Engineer: The target is pyridoxamine 5'-phosphate oxidase from Campylobacter: MQNLDSIQNEMDFFINSFKSLFIASFSSHPVASYAPFIKENDSFYICISSVAEHFEAIRSNSDKISIMFLEDESSASTVFARKRASFRVKATFFENEPRDELFDKFQAKFKDEPVLEIIKNMLDFHIVKLDVLEGRFVKGFGKAYSTDGLKVVSHIAKSHIKNI

The starting design is a 64-residue minibinder: VNLGPGHRDLSKPEVRRLAAELVAIIRKYAHDPAKALEEMRKAGREYGLKDSHIDAIHNAAFYQ

A model of the two together, with the target as the first chain:
Amino acid sequence: MQNLDSIQNEMDFFINSFKSLFIASFSSHPVASYAPFIKENDSFYICISSVAEHFEAIRSNSDKISIMFLEDESSASTVFARKRASFRVKATFFENEPRDELFDKFQAKFKDEPVLEIIKNMLDFHIVKLDVLEGRFVKGFGKAYSTDGLKVVSHIAKSHIKNI
Amino acid sequence: VNLGPGHRDLSKPEVRRLAAELVAIIRKYAHDPAKALEEMRKAGREYGLKDSHIDAIHNAAFYQ
């Protein structure tokens, strides 16, 4: 069983390799979506339009959201054990706060997306802060770990494995 | 403002004006994304944008 500091570094590296994240949110039904993101100070930020289906779900049920970072199928040694990190999050919408500063960070991460300059000026696009409450990092069979926020805190025991 | 290959450079006032036009179209046709796309393409063409860049903005607005 690996040192938790080593697992922390692996999860951090894994998350930092992504440009977008999957979103599970809830309206009158589950909503599956995705968004490009940036990470700043242990929070994730997404940019979503008020006309998108997931916008109202995220806004109205801001504490019923999960996100996932999932290894591409083409990169996985097996589709039955794809590396992944998933988190329960709480969403906060900004009204007047550092929108321009956060968009500058989006543009720095996504330099190959010149349409971001137009989107930055489109007021139907909102930056939403996602604060991580708890989660799970899975790197292989029997290698699942729980998190408190983004901090890896324990290996997850199975029914036929001694509890540890 | 440089929007990449195949586009003329837009001034900051032009970007703000195009953005305002696109927001208005999206709000007007929020329940008709196909009509929104048609109108957004028209607005983009007035500023020399290719339809592919408008399509990316439309997809980001409606279909993530």

Where do they meet?

Analyst: All structures and binding outcomes here are computed predictions, not assay measurements. The binder's first and third helices cover a largely nonpolar target patch that includes Val115, Ile118, Ile119 and Met122. The end of the third helix reaches target Val51 and Phe125, and the tail lies against target Tyr34.

Engineer: With that as the working design, what does Val15→Tyr in the first helix do?

Analyst: It is predicted to impair binding. Valine rests against target Glu117, Ile118 and Asn121, whereas tyrosine loses Asn121. The long aromatic side chain probably fits this surface less well.

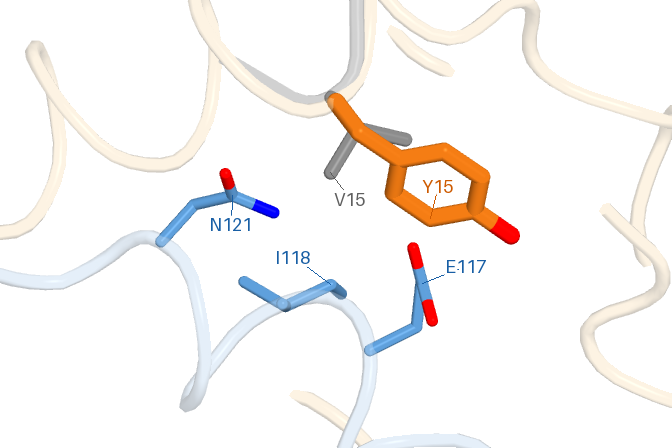
Val15→Tyr, with the old side chain in gray, the new one in orange, and target Glu117, Ile118 and Asn121 in blue. Only one of the repeated predictions is pictured each time, with dashes for its possible hydrogen bonds; a bond that most other predictions lack is treated as absent in the text.

Engineer: And Ala19→Lys, a turn further along?

Analyst: This mutation is predicted to impair binding severely. Alanine sits against target Asn121 and Met122. Lysine touches target Ile118 and Met122 and hydrogen bonds to the backbone of Glu117 and Lys120. Binder Arg27 even gains a salt bridge to target Asp124, but binder Val15 loses its packing. Making room for lysine seems to shift the helix at a cost the new polar contacts cannot repay.

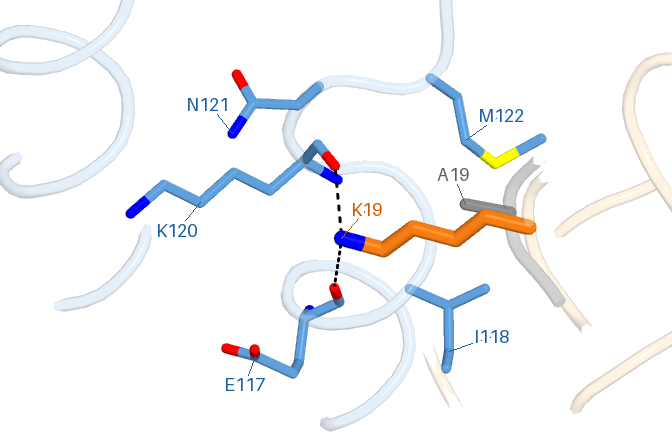
Ala19→Lys beside target Glu117, Ile118, Lys120, Asn121 and Met122.

Engineer: What about Leu3→Ile in the opening loop?

Analyst: Predicted binding is about the same, so leucine stays. It contacts target Pro114 and Ile118, while isoleucine keeps only Ile118, suggesting that this contact with Pro114 matters little.

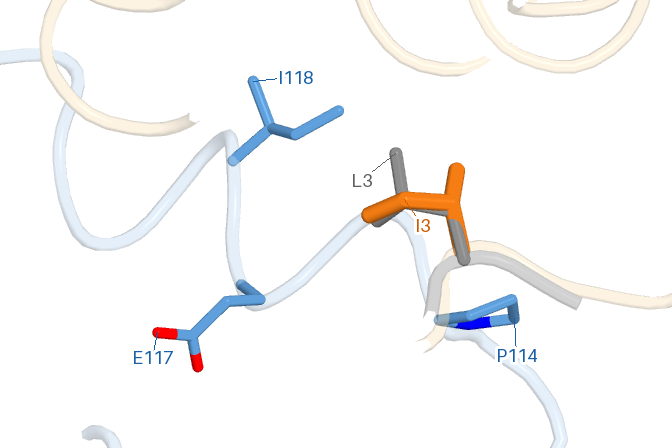
Leu3→Ile with target Pro114, Glu117 and Ile118.

Engineer: How does Val1→Asn at the N-terminus fare?

Analyst: It is predicted to leave binding essentially unchanged. Valine leans on target Glu117, and asparagine only grazes Pro114 and Glu117. The chain end probably contributes little, and valine remains.

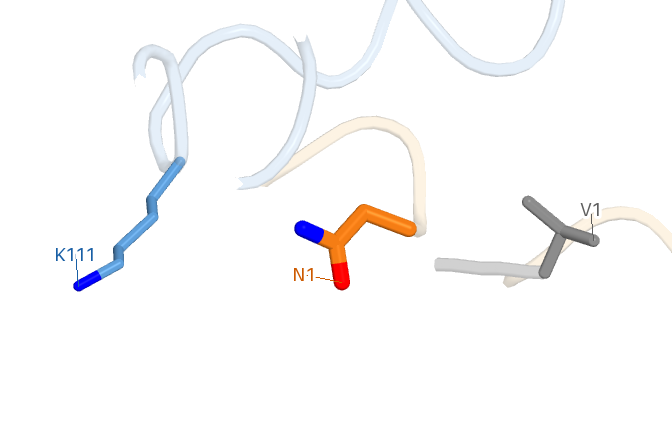
Val1→Asn near target Lys111, with the old binder superimposed on the new pose.

Engineer: Back in the first helix, what does Ala19→Met do?

Analyst: It is predicted to impair binding greatly. The mutant cannot be placed reliably, so what replaces alanine's contacts with target Asn121 and Met122 is unclear. Since charged lysine and nonpolar methionine both fare badly, size is the likelier problem.

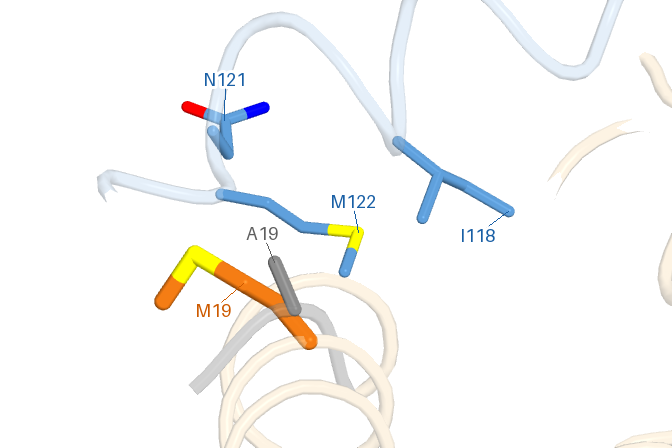
Ala19→Met with target Ile118, Asn121 and Met122.

Engineer: And next door, Leu18→Gln?

Analyst: That too is predicted to impair binding severely. Either side chain only brushes target Ile118, and binder Leu49 gains a contact with that residue, so the contacts do not explain the loss. Leucine may support the binder's own fold in a way polar glutamine cannot.

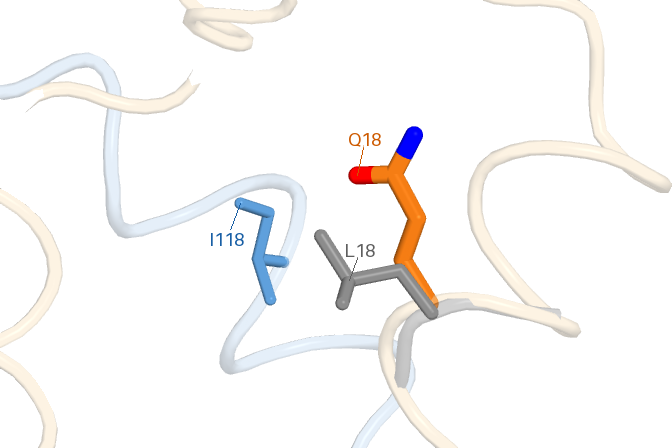
Leu18→Gln near target Ile118.

Engineer: What happens with Gln64→Lys at the C-terminus?

Analyst: Lysine is predicted to impair binding, leaving the starting sequence as the working design. It keeps glutamine's contact with target Tyr34 and adds Pro36 and His54. Partly burying a positive charge may cost more than the extra packing returns.

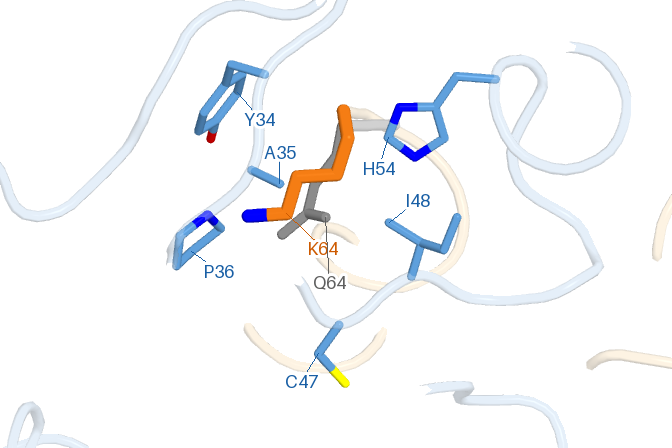
Gln64→Lys among target residues including Tyr34, Pro36 and His54.

Engineer: What about Ala56→Ile in the third helix?

Analyst: This is predicted to improve binding, and Ile56 joins the working design. Alanine makes no consistent contact with the target, while isoleucine reaches target Glu113 and Val115. The larger nonpolar side chain probably bridges a gap and shields more of Val115 from water.

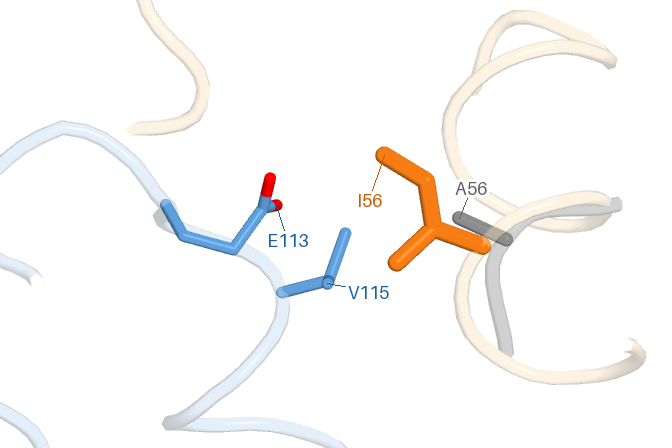
Ala56→Ile with target Glu113 and Val115.

Engineer: On that background, what does Val1→Pro do?

Analyst: No real change in binding is predicted, and the mutation is not kept. Proline lies against target Glu117 as valine does, which again suggests a tolerant chain end.

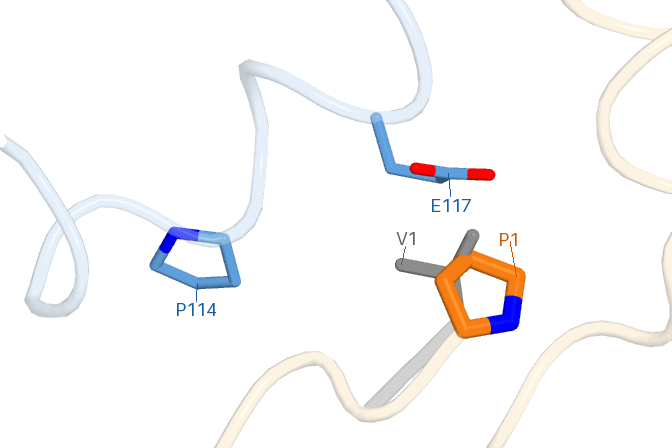
Val1→Pro beside target Pro114 and Glu117.

Engineer: At the other end, how about Gln64→Leu?

Analyst: Predicted binding holds level, so glutamine stays. In the working design it touches target Tyr34 and shares a backbone hydrogen bond with it. Leucine keeps the packing, but its backbone bonds to target Ser49 and His54 instead. Binder Ala61 also switches its backbone bond from target Ala52 to Ser49. The two arrangements appear comparable.

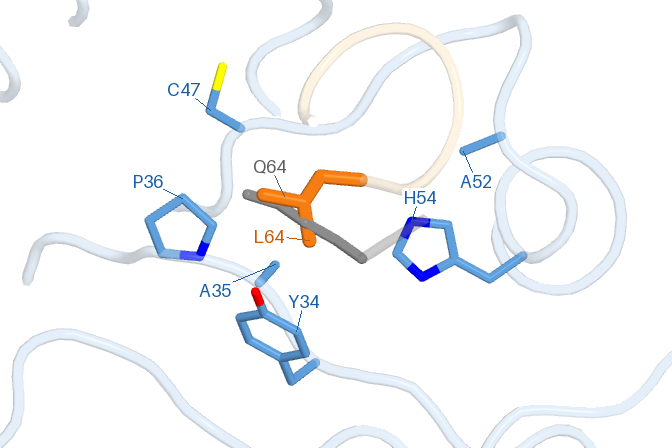
Gln64→Leu among target residues including Tyr34, Ala52 and His54.

Engineer: And Ala61→Val, near the end of the third helix?

Analyst: It is predicted to have little effect on binding, and alanine remains. Valine preserves the backbone bond to target Ala52 and the contact with Phe125, and also touches Ser49 and Val51. There seems to be room for a branched side chain, but no reward.

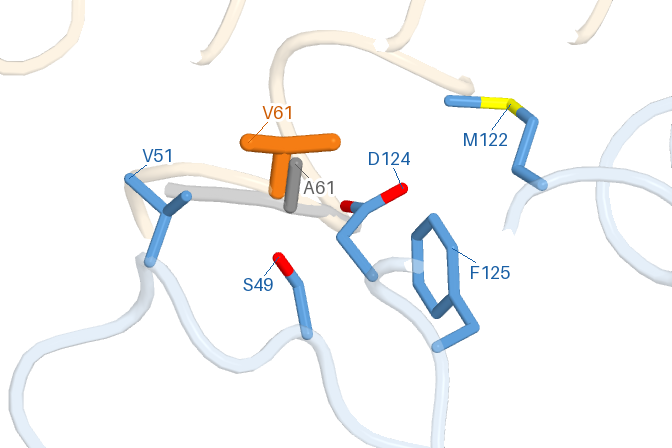
Ala61→Val with target residues including Ser49, Val51 and Phe125.

Engineer: What does Gln64→Met do in the tail?

Analyst: This mutant is predicted to bind about as well as the working design and is not carried forward. Methionine leaves target Tyr34 for Pro36, Cys47 and Phe125, with the same exchange of backbone bonds as leucine. All the uncharged residues tried here fare alike, which supports charge as lysine's drawback.

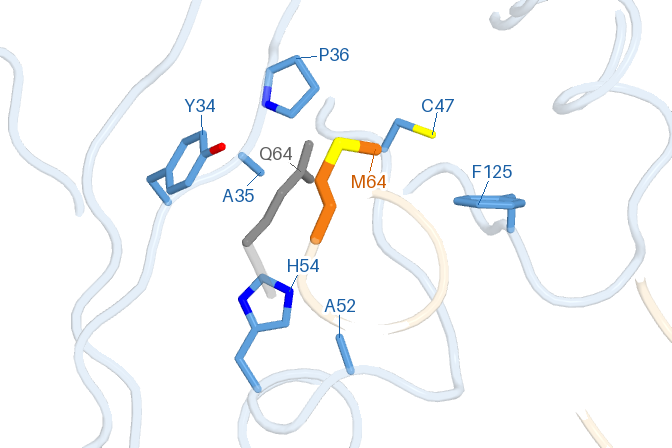
Gln64→Met among target residues including Tyr34, Pro36, Cys47 and Phe125.

Engineer: How about His7→Asn in the opening loop?

Analyst: Binding is predicted to stay much the same, and histidine is retained. Neither residue holds a contact with the target. Binder Val23 picks up target Asp124, apparently to little effect.

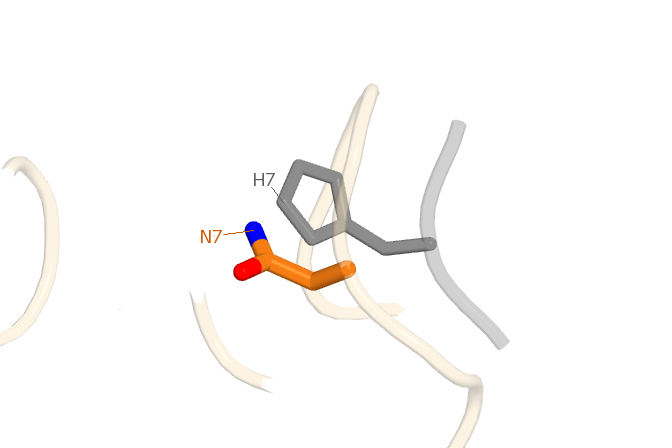
His7→Asn, with no target residue near enough to be shown.

Engineer: And His53→Phe in the third helix?

Analyst: Phenylalanine is predicted to improve binding, and it enters the working design alongside Ile56. Histidine touches only target Val115, while phenylalanine spans Pro114, Val115 and Ile118. A wholly nonpolar ring probably suits that hydrophobic surface better.

The surroundings adjust too, which may contribute. Binder Leu3 moves from target Pro114 to Glu117, and binder Val23 and Ala30 gain target Asp124 and Val51, respectively. Binder Val15 loses target Glu117, and binder Ile56 loses target Glu113.

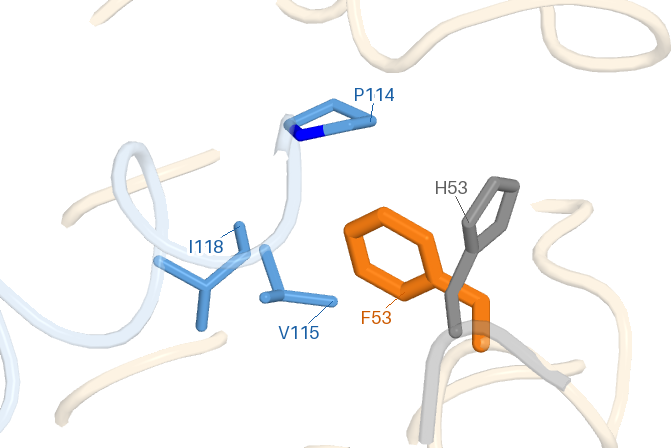
His53→Phe with target Pro114, Val115 and Ile118.

Engineer: What about Phe62→Tyr, further along that helix?

Analyst: The mutation is predicted to be roughly neutral for binding, so phenylalanine stays. Both rings rest on target Val51, although binder Ala30 loses touch with it in the mutant. The added hydroxyl brings no evident benefit.

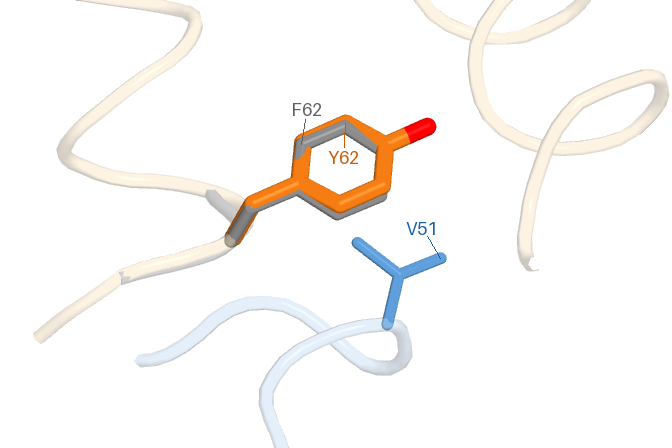
Phe62→Tyr beside target Val51.

Engineer: And Leu22→Gln in the first helix?

Analyst: Predicted binding hardly moves, and leucine is kept. Both side chains contact target Met122, while in the mutant binder Leu18 settles against target Ile118 and binder Val15 loses target Asn121. Glutamine's methylene groups may supply enough packing here, though the same substitution is costly at position 18.

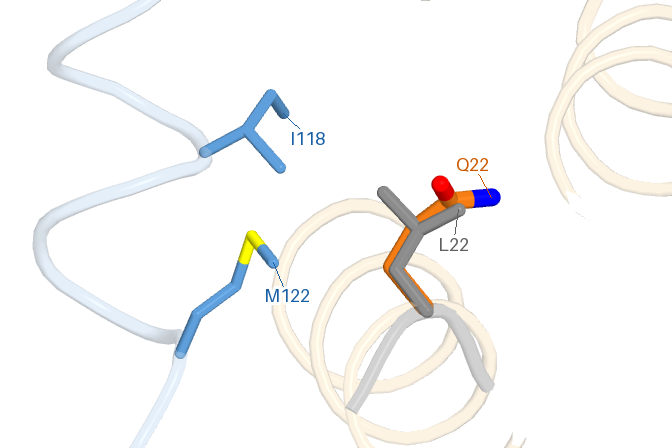
Leu22→Gln with target Ile118 and Met122.

Engineer: Which design comes out best overall?

Analyst: The one carrying Ala56→Ile and His53→Phe: VNLGPGHRDLSKPEVRRLAAELVAIIRKYAHDPAKALEEMRKAGREYGLKDSFIDIIHNAAFYQ

Together, these mutations are predicted to improve binding greatly over the start, and the interface is modelled with confidence.

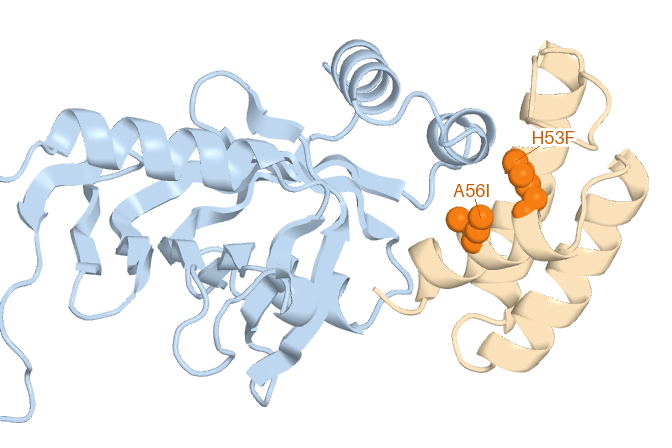
The final complex, with the target in pale blue, the binder in pale orange, and the side chains from His53→Phe and Ala56→Ile as orange spheres.

Engineer: So what does this target want from a binder?

Analyst: The predictions favor nonpolar coverage of the target surface from Pro114 to Met122. On the binder's third helix, that means an aromatic ring at position 53 and a branched aliphatic side chain at 56, beside Ile57, which contacts target Val115, Ile118, Ile119 and Met122. Binder Ala60 and Ala61 cover target Phe125, while binder Ile26 and Phe62 cover target Val51. Positions 26, 57 and 60 are never varied, so their roles rest on contacts alone.

On the first helix, the predictions favor compact valine at 15, small alanine at 19 and leucine at 18, despite its slight contact with the target. Binder positions 1, 3, 7, 22, 61 and 62 tolerate the substitutions tried, as does 64 when uncharged. The changes to avoid are long or bulky side chains at 15 and 19, glutamine at 18 and lysine at 64. Added contacts alone do not ensure better predicted binding, and the gains come where nonpolar side chains meet the patch around target Val115.